The target was a response regulator from Sphingomonas, possibly a single domain of the full protein. The binding site lay near the C-terminus of this sequence, where a hydrophobic strand led through a loop into a helix and a short tail.

Target sequence: MTMVPVRTNPQIALVDGDPAVRHARQLLLRAEGFNVRAYASAPSLLADPLARASACILAEVAMPEIGGVEVLRSLRRMGWAGGAILLADAPTELLAAEAKALGFVLLVPRDLPDRTLIEAIRLAMAEPAR

Starting minibinder, 86 residues: MSELERLAREIARRAVELLEEGKRDEAASYLARRAKDFPAGAKVEVYIYDENGKASALITVRRGSSRLLVYWSSSGLIIVAERRRR

The two are predicted to dock like this:
């Protein structure tokens, strides 16, 4: 038996409480060739070790109980080093500053065009600078 | 600010100005022409969006281990992100 390397599509973890948005993004990202793990809540993402295998996390900032910034902070504490995209209805400079302290992260509006979101994700998947 | 970032910002802003004036064909032609102003070895992609009064442009530049993204929107949103590998 010849060992053949498993083809690996990069994995994205996506958390958003809105099921229609979550589903639409899953379809978009899968069409672009990503493996996607989608979560309806921050606690479910944080409880799943397989989410931490992701090269990029997409997280809504405004979620019940635990928002996207705290998700990212928790993942960094767990040693996750990937890039993050934080989605907000109205990104602010204060929010951006809080996020920047957490390594590579882009704070973008929820209505970012699909192509721009895809390219932001591809940039976030680049190996981070130390 | 890197030279690549400065050029991409200028090009994206000008494309959005043309889109705001209703000059979609001119914006596309401008982007195609200015994409050639990037250094040899740079892989440049350009995109425009023009819908419901909102105009935006996206420029991505890859050169060696560097990746640059510049997004410019008529709503005032500007996203500039760059990563490098060693």
């Amino acid at each position: 038996m010849t060992m053949v390397p498993v083809r690996t599509n990069p994995q994205i973890a996506l958390v958003d409480g809105d099921p229609a948005v979550r589903h639409a993004r899953q379809l978009l990202l899968r069409a672009e060739g990503f493996n996607v793990r989608a979560y309806a809540s921050a606690p479910s993402l944080l409880a799943d070790p397989l989410a931490r295998a992701s090269a990029c996390i997409l997280a809504e900032v405004a979620m019940p109980e635990i928002g996207g910034v705290e998700v990212l902070r928790s993942l960094r504490r767990m040693g996750w080093a990937g890039g993050a995209i934080l989605l907000a209805d109205a990104p602010t400079e204060l929010l951006a500053a809080e996020a920047k302290a957490l390594g590579f992260v882009l704070l973008v509006p929820r209505d970012l065009p699909d192509r721009t979101l895809i390219e932001a994700i591809r940039l976030a998947m680049a190996e981070p600078a130390r | 600010m890197s030279e690549l970032e400065r050029l991409a910002r200028e090009i994206a802003r000008r494309a959005v100005e043309l889109l705001e004036e209703g000059k979609r064909d001119e914006a596309a032609s401008y982007l195609a022409r200015r994409a050639k102003d990037f250094p040899a070895g740079a892989k440049v992609e350009v995109y425009i969006y023009d819908e419901n009064g909102k105009a935006s442009a996206l420029i991505t530049v890859r050169r060696g281990s560097s990746r640059l993204l510049v997004y410019w929107s008529s709503s005032g949103l500007i996203i500039v992100a760059e990563r490098r590998r060693r």

The binder met this site with four strands. Its L77, I79 and A81 covered target P109, V108 and L106, while its Y47, L58, L69 and Y71 lay along the target helix from R115 to A120. At opposite ends of the site, binder K54 paired with target D111, and binder R83 hydrogen-bonded to the backbone of target L123 and A124.

All structures and binding effects here were computed, not measured, and may be mistaken. Each design was compared with the parent sequence, the best one up to that point. Edits always refer to the binder.

## Design 1: L58V/R67K

L58V/R67K was predicted to be very harmful. L58 had rested against target R115, T116 and E119, and R67 against target L123, but the variant could not be placed reliably. Both edits kept the chemical class while shortening the side chain, so lost reach at either position may have been responsible.

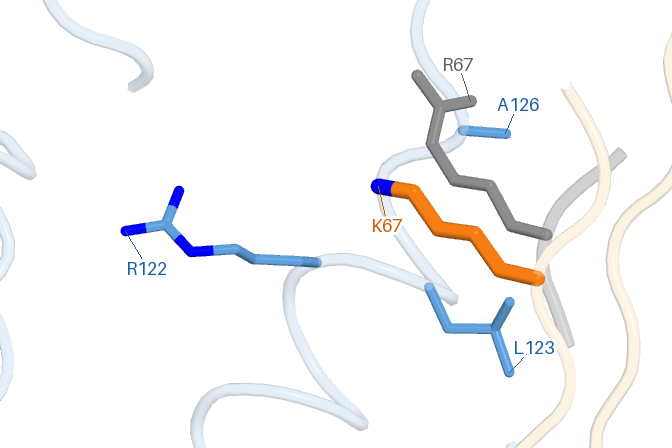
R67K near target R122, L123 and A126, with the old side chain in gray, the new one in orange and target residues in blue. Throughout, dashed lines are the polar contacts of just the one model drawn; only those that persist from model to model count as bonds in the text.

## Design 2: L77A

L77A gave a predicted loss. Alanine still touched target P109, as leucine had. A lone methyl group covers less of a proline ring, which probably made this a poorer hydrophobic contact.

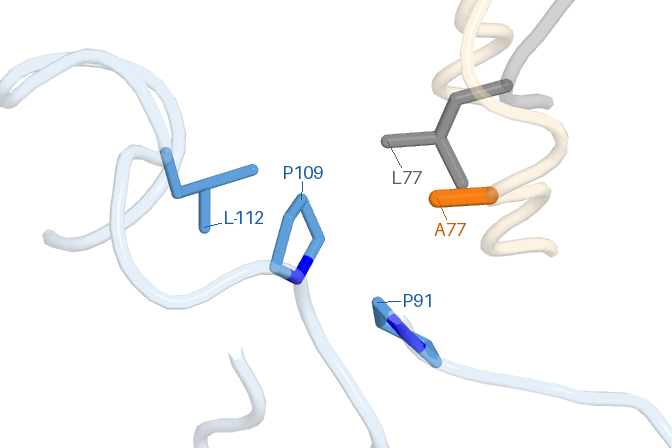
L77A beside target P91, P109 and L112.

## Design 3: Y71L/R83V/R85H

With Y71L/R83V/R85H, the design was much less likely to bind, by the model. It adopted a different pose, in which L71 met target V108 and L112 but lacked tyrosine's contacts with P113 and T116. V83 lay against target E127, without arginine's hydrogen bonds, and H85 made no lasting contact. The effects of the edits could not be separated.

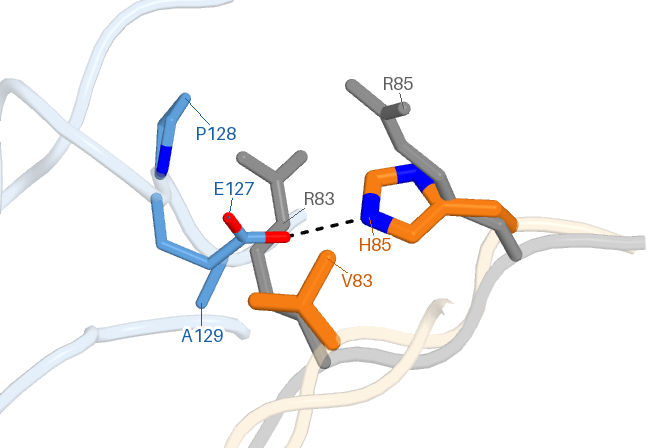
R83V and R85H near target E127, P128 and A129, with the old binder overlaid on the new pose.

## Design 4: L69E/Y71W

L69E/Y71W was computed to be strongly unfavorable, and no dependable binding arrangement emerged. L69 had sat against target E119 and A120, where a glutamate would face a like charge. Tryptophan may also have been too bulky for the space Y71 filled beside target L112, P113 and T116.

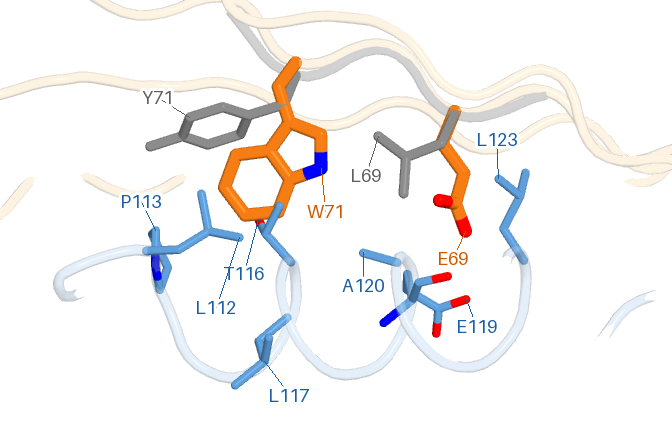
L69E and Y71W overlaid on the parent's pose, near target L112, P113, T116, E119 and A120.

## Design 5: L68Q

L68Q was predicted to be severely damaging. The model could not settle the variant on the target, although L68 had only grazed target L123. So slight a contact did not explain the result; the leucine may instead have supported the binder's own fold.

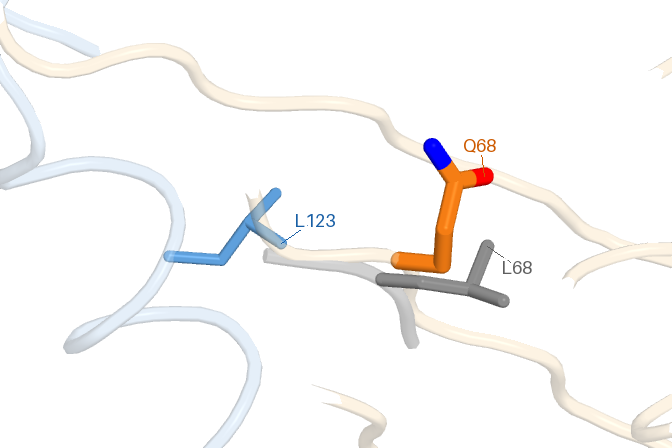
L68Q near target L123, overlaid on the parent's pose.

## Design 6: A81V

A81V produced a large predicted loss. Valine kept the contact with target L106, but the binder shifted and its L58 came away from target E119. There was apparently little room here for a branched side chain.

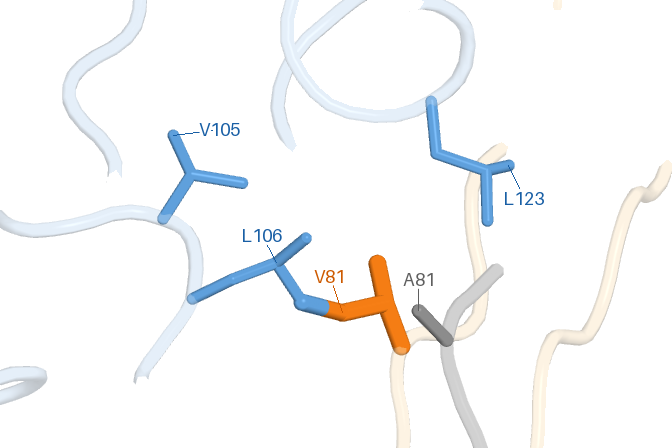
A81V among target V105, L106 and L123.

## Design 7: Y49F/R83E

Y49F/R83E was predicted to be highly harmful, leaving the binder's placement uncertain. Y49, which had leaned on target P113, lost only its hydroxyl. R83 had donated hydrogen bonds to the backbone at the end of the target helix, which glutamate cannot do. That made R83E the likelier cause, though it was not tested alone.

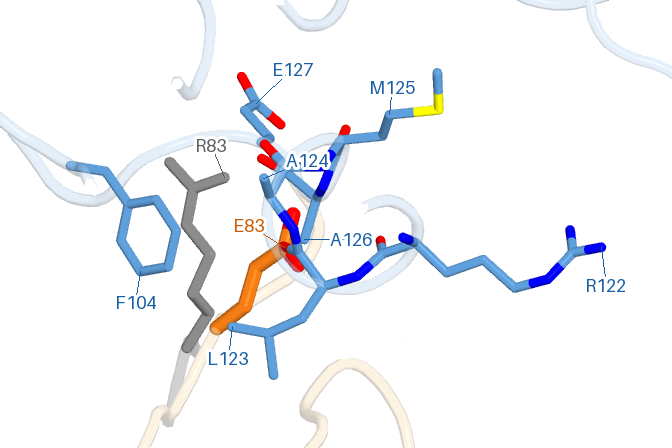
R83E overlaid on the parent's pose, near target F104, L123, A124 and A126.

## Design 8: R67F/E82D/R85M

By the model, R67F/E82D/R85M made binding far less likely. No trustworthy complex was obtained. R67 had lain against target L123, while E82 had only brushed target F104 and L123, and R85 the target's tail. These contacts did not single out a cause.

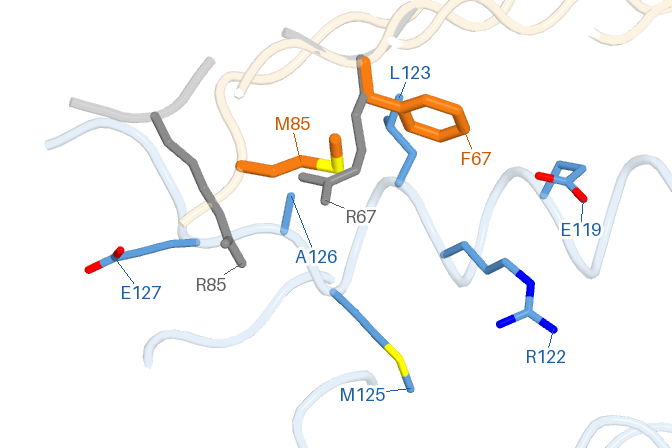
R67F and R85M overlaid on the parent's pose, near target L123, A126 and E127.

## Design 9: T60K/Y71Q/R83F

T60K/Y71Q/R83F was computed to be very unfavorable. K60 formed a salt bridge with target E119, Q71 hydrogen-bonded to target T116, and F83 met target F104 through L106. However, arginine's hydrogen bonds disappeared and the pose shifted: binder Y47 and L58 left target R115, and binder Y49 left target P113. The new contacts seemingly did not repay the disruption.

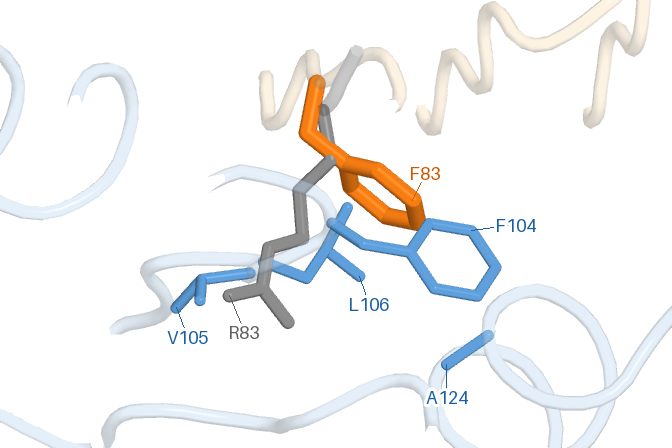
R83F near target F104, V105, L106 and A124, with the old binder overlaid on the new pose.

## Design 10: E45R/L68M/A81V

A large predicted loss followed E45R/L68M/A81V. Arginine could in principle have relieved the repulsion between binder E45 and target E119, but the variant had no well-defined position in which to check this. A81V had already been damaging alone and may have masked any effect of the other edits.

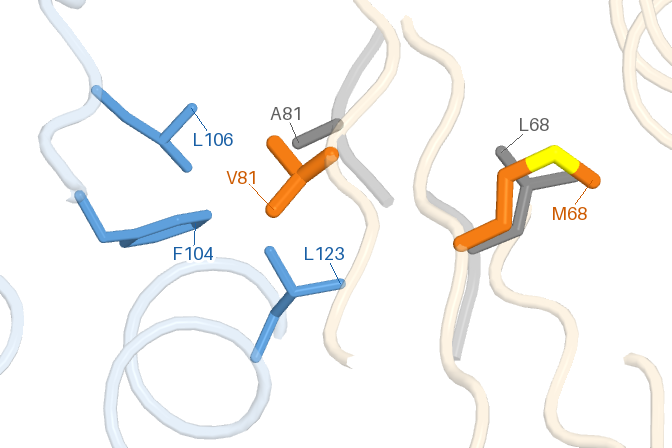
L68M and A81V overlaid on the parent's pose, near target F104, L106 and L123.

## Design 11: Y47W/R85L

Y47W/R85L was predicted to be helpful. The larger ring of W47 kept target R115 and also reached E119. L85 settled along target A126 through A129, where arginine had made only glancing contact, while binder R83 gave up some packing. Either edit could have helped by burying more surface, and both entered the parent sequence.

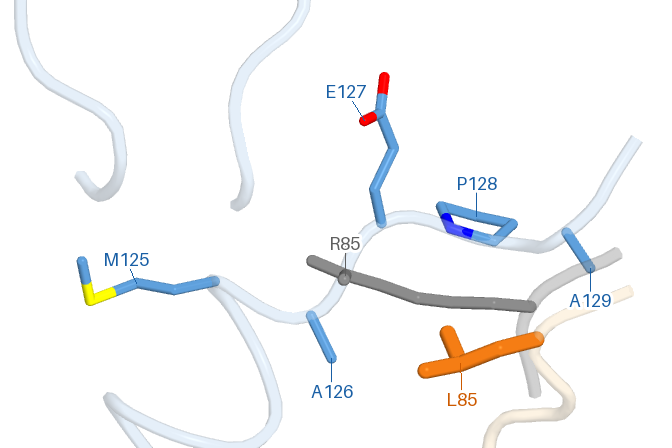
R85L along target M125 through A129.

## Design 12: I79L

I79L brought a predicted gain and was carried forward. Leucine retained isoleucine's contact with target V108 and added L112. Moving the branch point one carbon outward probably let a side chain of the same size fit this hydrophobic patch better.

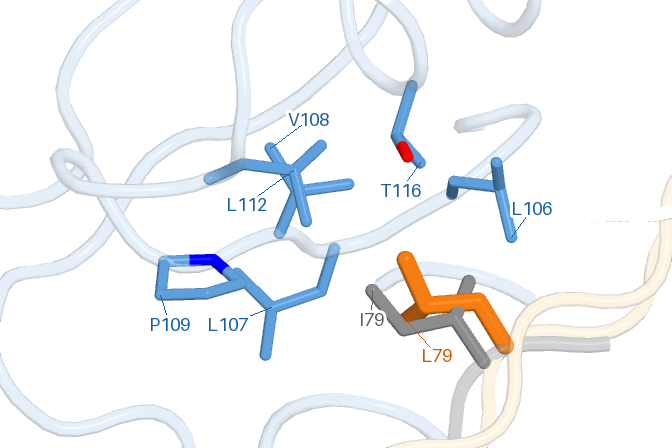
I79L near target V108, P109 and L112.

## Design 13: W47Q

W47Q was predicted to be highly damaging. Tryptophan had covered target R115 and E119, whereas glutamine merely skimmed R115, and binder L79 also lost target L112. This single edit suggested that a broad ring suited the hydrocarbon stems of these charged residues better than a flexible amide did.

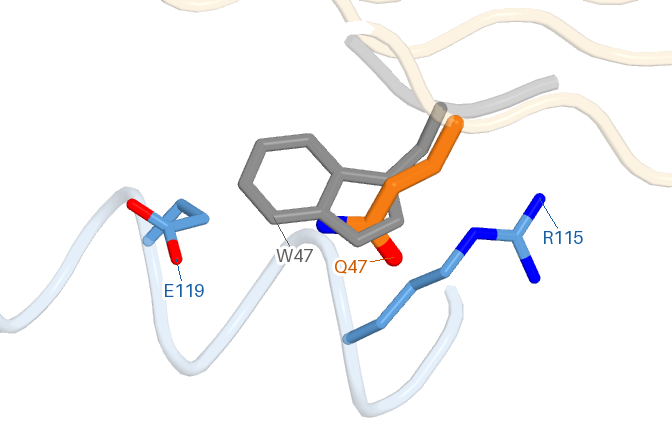
W47Q beside target R115 and E119.

## Design 14: L77E/R83I/R84E

L77E/R83I/R84E left the design much less likely to bind, by the model, which found no convincing placement. L77E put a charge where leucine had covered target P109, and R83I removed the group that bonded to the target backbone. R84 had touched target A129 and made a main-chain hydrogen bond with target E127. Any of the edits could have contributed.

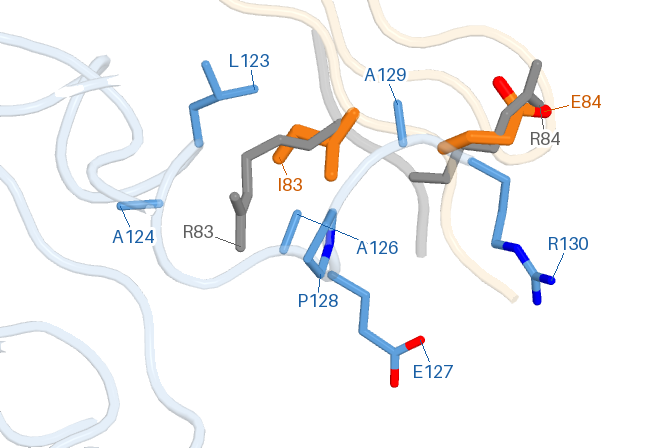
R83I and R84E overlaid on the parent's pose, near target L123, A124, E127 and A129.

## Design 15: K54R

K54R was predicted to be tolerated, with essentially no change. Arginine formed a salt bridge with target D111 just as lysine had, so either positive group appeared to serve. The parent sequence kept K54.

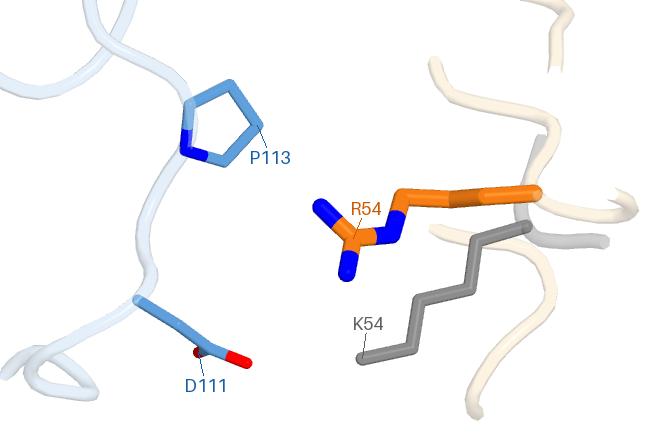
K54R beside target D111 and P113.

## Design 16: E51Y/N52R/S65R

E51Y/N52R/S65R was computed to be favorable, and all three edits joined the parent sequence. None of the old residues had engaged the target consistently. Y51 now lay across target D111, L112 and P113, hydrogen-bonding to D111 and the L112 backbone, and R52 formed a salt bridge with D111. R65 still had no lasting contact.

Elsewhere, binder R67 gained target L123 and binder L79 gained P109, while binder Y71 and L79 lost target L112. Closer engagement of the target loop was the most plausible source of the gain.

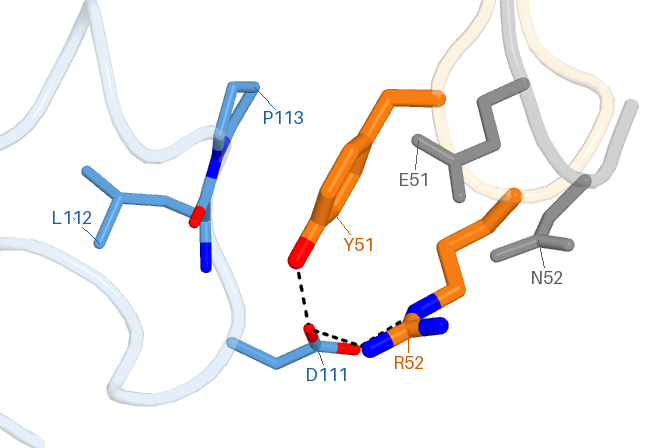
E51Y and N52R beside target D111, L112 and P113.

## Design 17: W47K/Y49L

W47K/Y49L resulted in a large predicted loss. K47 placed a positive charge near target R115, where the ring had been. L49 touched R115 but lacked tyrosine's contact with target P113 and hydrogen bond to T116. Binder Y51 also lost target L112, and binder L58 lost E119. Repulsion and reduced aromatic coverage may both have mattered.

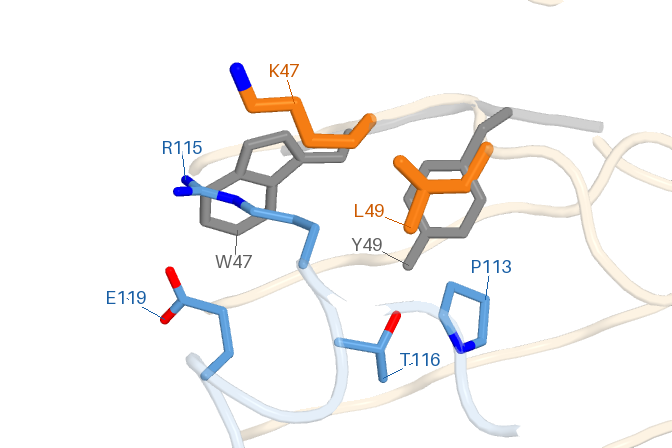
W47K and Y49L near target P113, R115, T116 and E119.

## Design 18: Y51D

Y51D was predicted to be harmful. Aspartate kept none of tyrosine's contacts with the target loop, and binder R52 lost its salt bridge with target D111. Binder Y71 and L79 regained target L112, evidently without compensating. This supported a contribution from Y51 itself, although introducing an acid near D111 may have added to the loss.

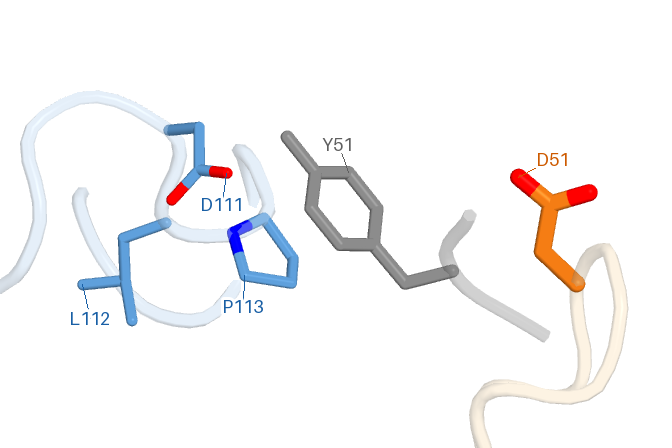
Y51D beside target D111, L112 and P113.

## Design 19: R52Y/R67A/L69V

R52Y/R67A/L69V was computed to be strongly unfavorable, and the geometry of the complex became unreliable. R52Y removed a charge that had paired with target D111. The other edits trimmed side chains that had covered target L123, E119 and A120. Their separate costs remained unknown.

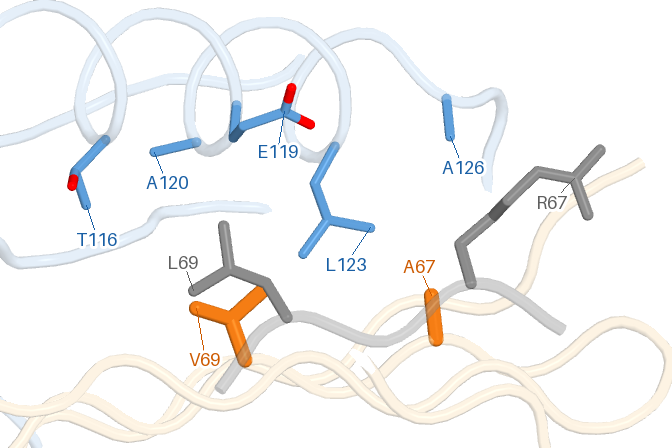
R67A and L69V overlaid on the parent's pose, near target E119, A120 and L123.

## The resulting binder

Design 16 was the best overall, carrying Y47W/E51Y/N52R/S65R/I79L/R85L relative to the start. By the model, it was far more likely to bind than the starting binder, and its interface was predicted with confidence.

Final sequence: MSELERLAREIARRAVELLEEGKRDEAASYLARRAKDFPAGAKVEVWIYDYRGKASALITVRRGRSRLLVYWSSSGLILVAERRLR

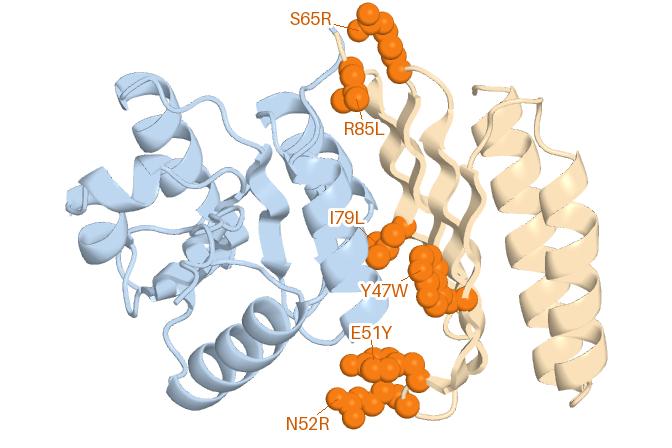
The whole final complex, with the target in pale blue, the binder in pale orange and the side chains that differ from the start as orange spheres.

## What the predictions favored

Along the target helix, the predictions favored aromatic and aliphatic cover, even over charged residues. Binder W47 spanned target R115 and E119 and had direct support from a single edit. Binder L58, R67, L69 and Y71 completed this face, though they were changed only alongside other positions.

At the target loop from D111 to P113, the preferred binder offered rings able to hydrogen-bond, Y49 and Y51, and a positive partner for D111 in R52. Against target L106, V108 and P109, hydrophobic size and shape appeared to matter, with leucine favored at binder positions 77 and 79 and a small alanine at 81. Where the helix ran into the tail, the best design used binder R83 to donate hydrogen bonds to the target backbone and binder L85 to cover target A126 and E127.

Single edits argued against shrinking binder position 77, enlarging 81, replacing the rings at 47 or 51 with smaller polar groups, or making 68 polar despite its marginal contact. Combined edits suggested, less directly, keeping binder R83 and avoiding new like charges beside target R115 or E119.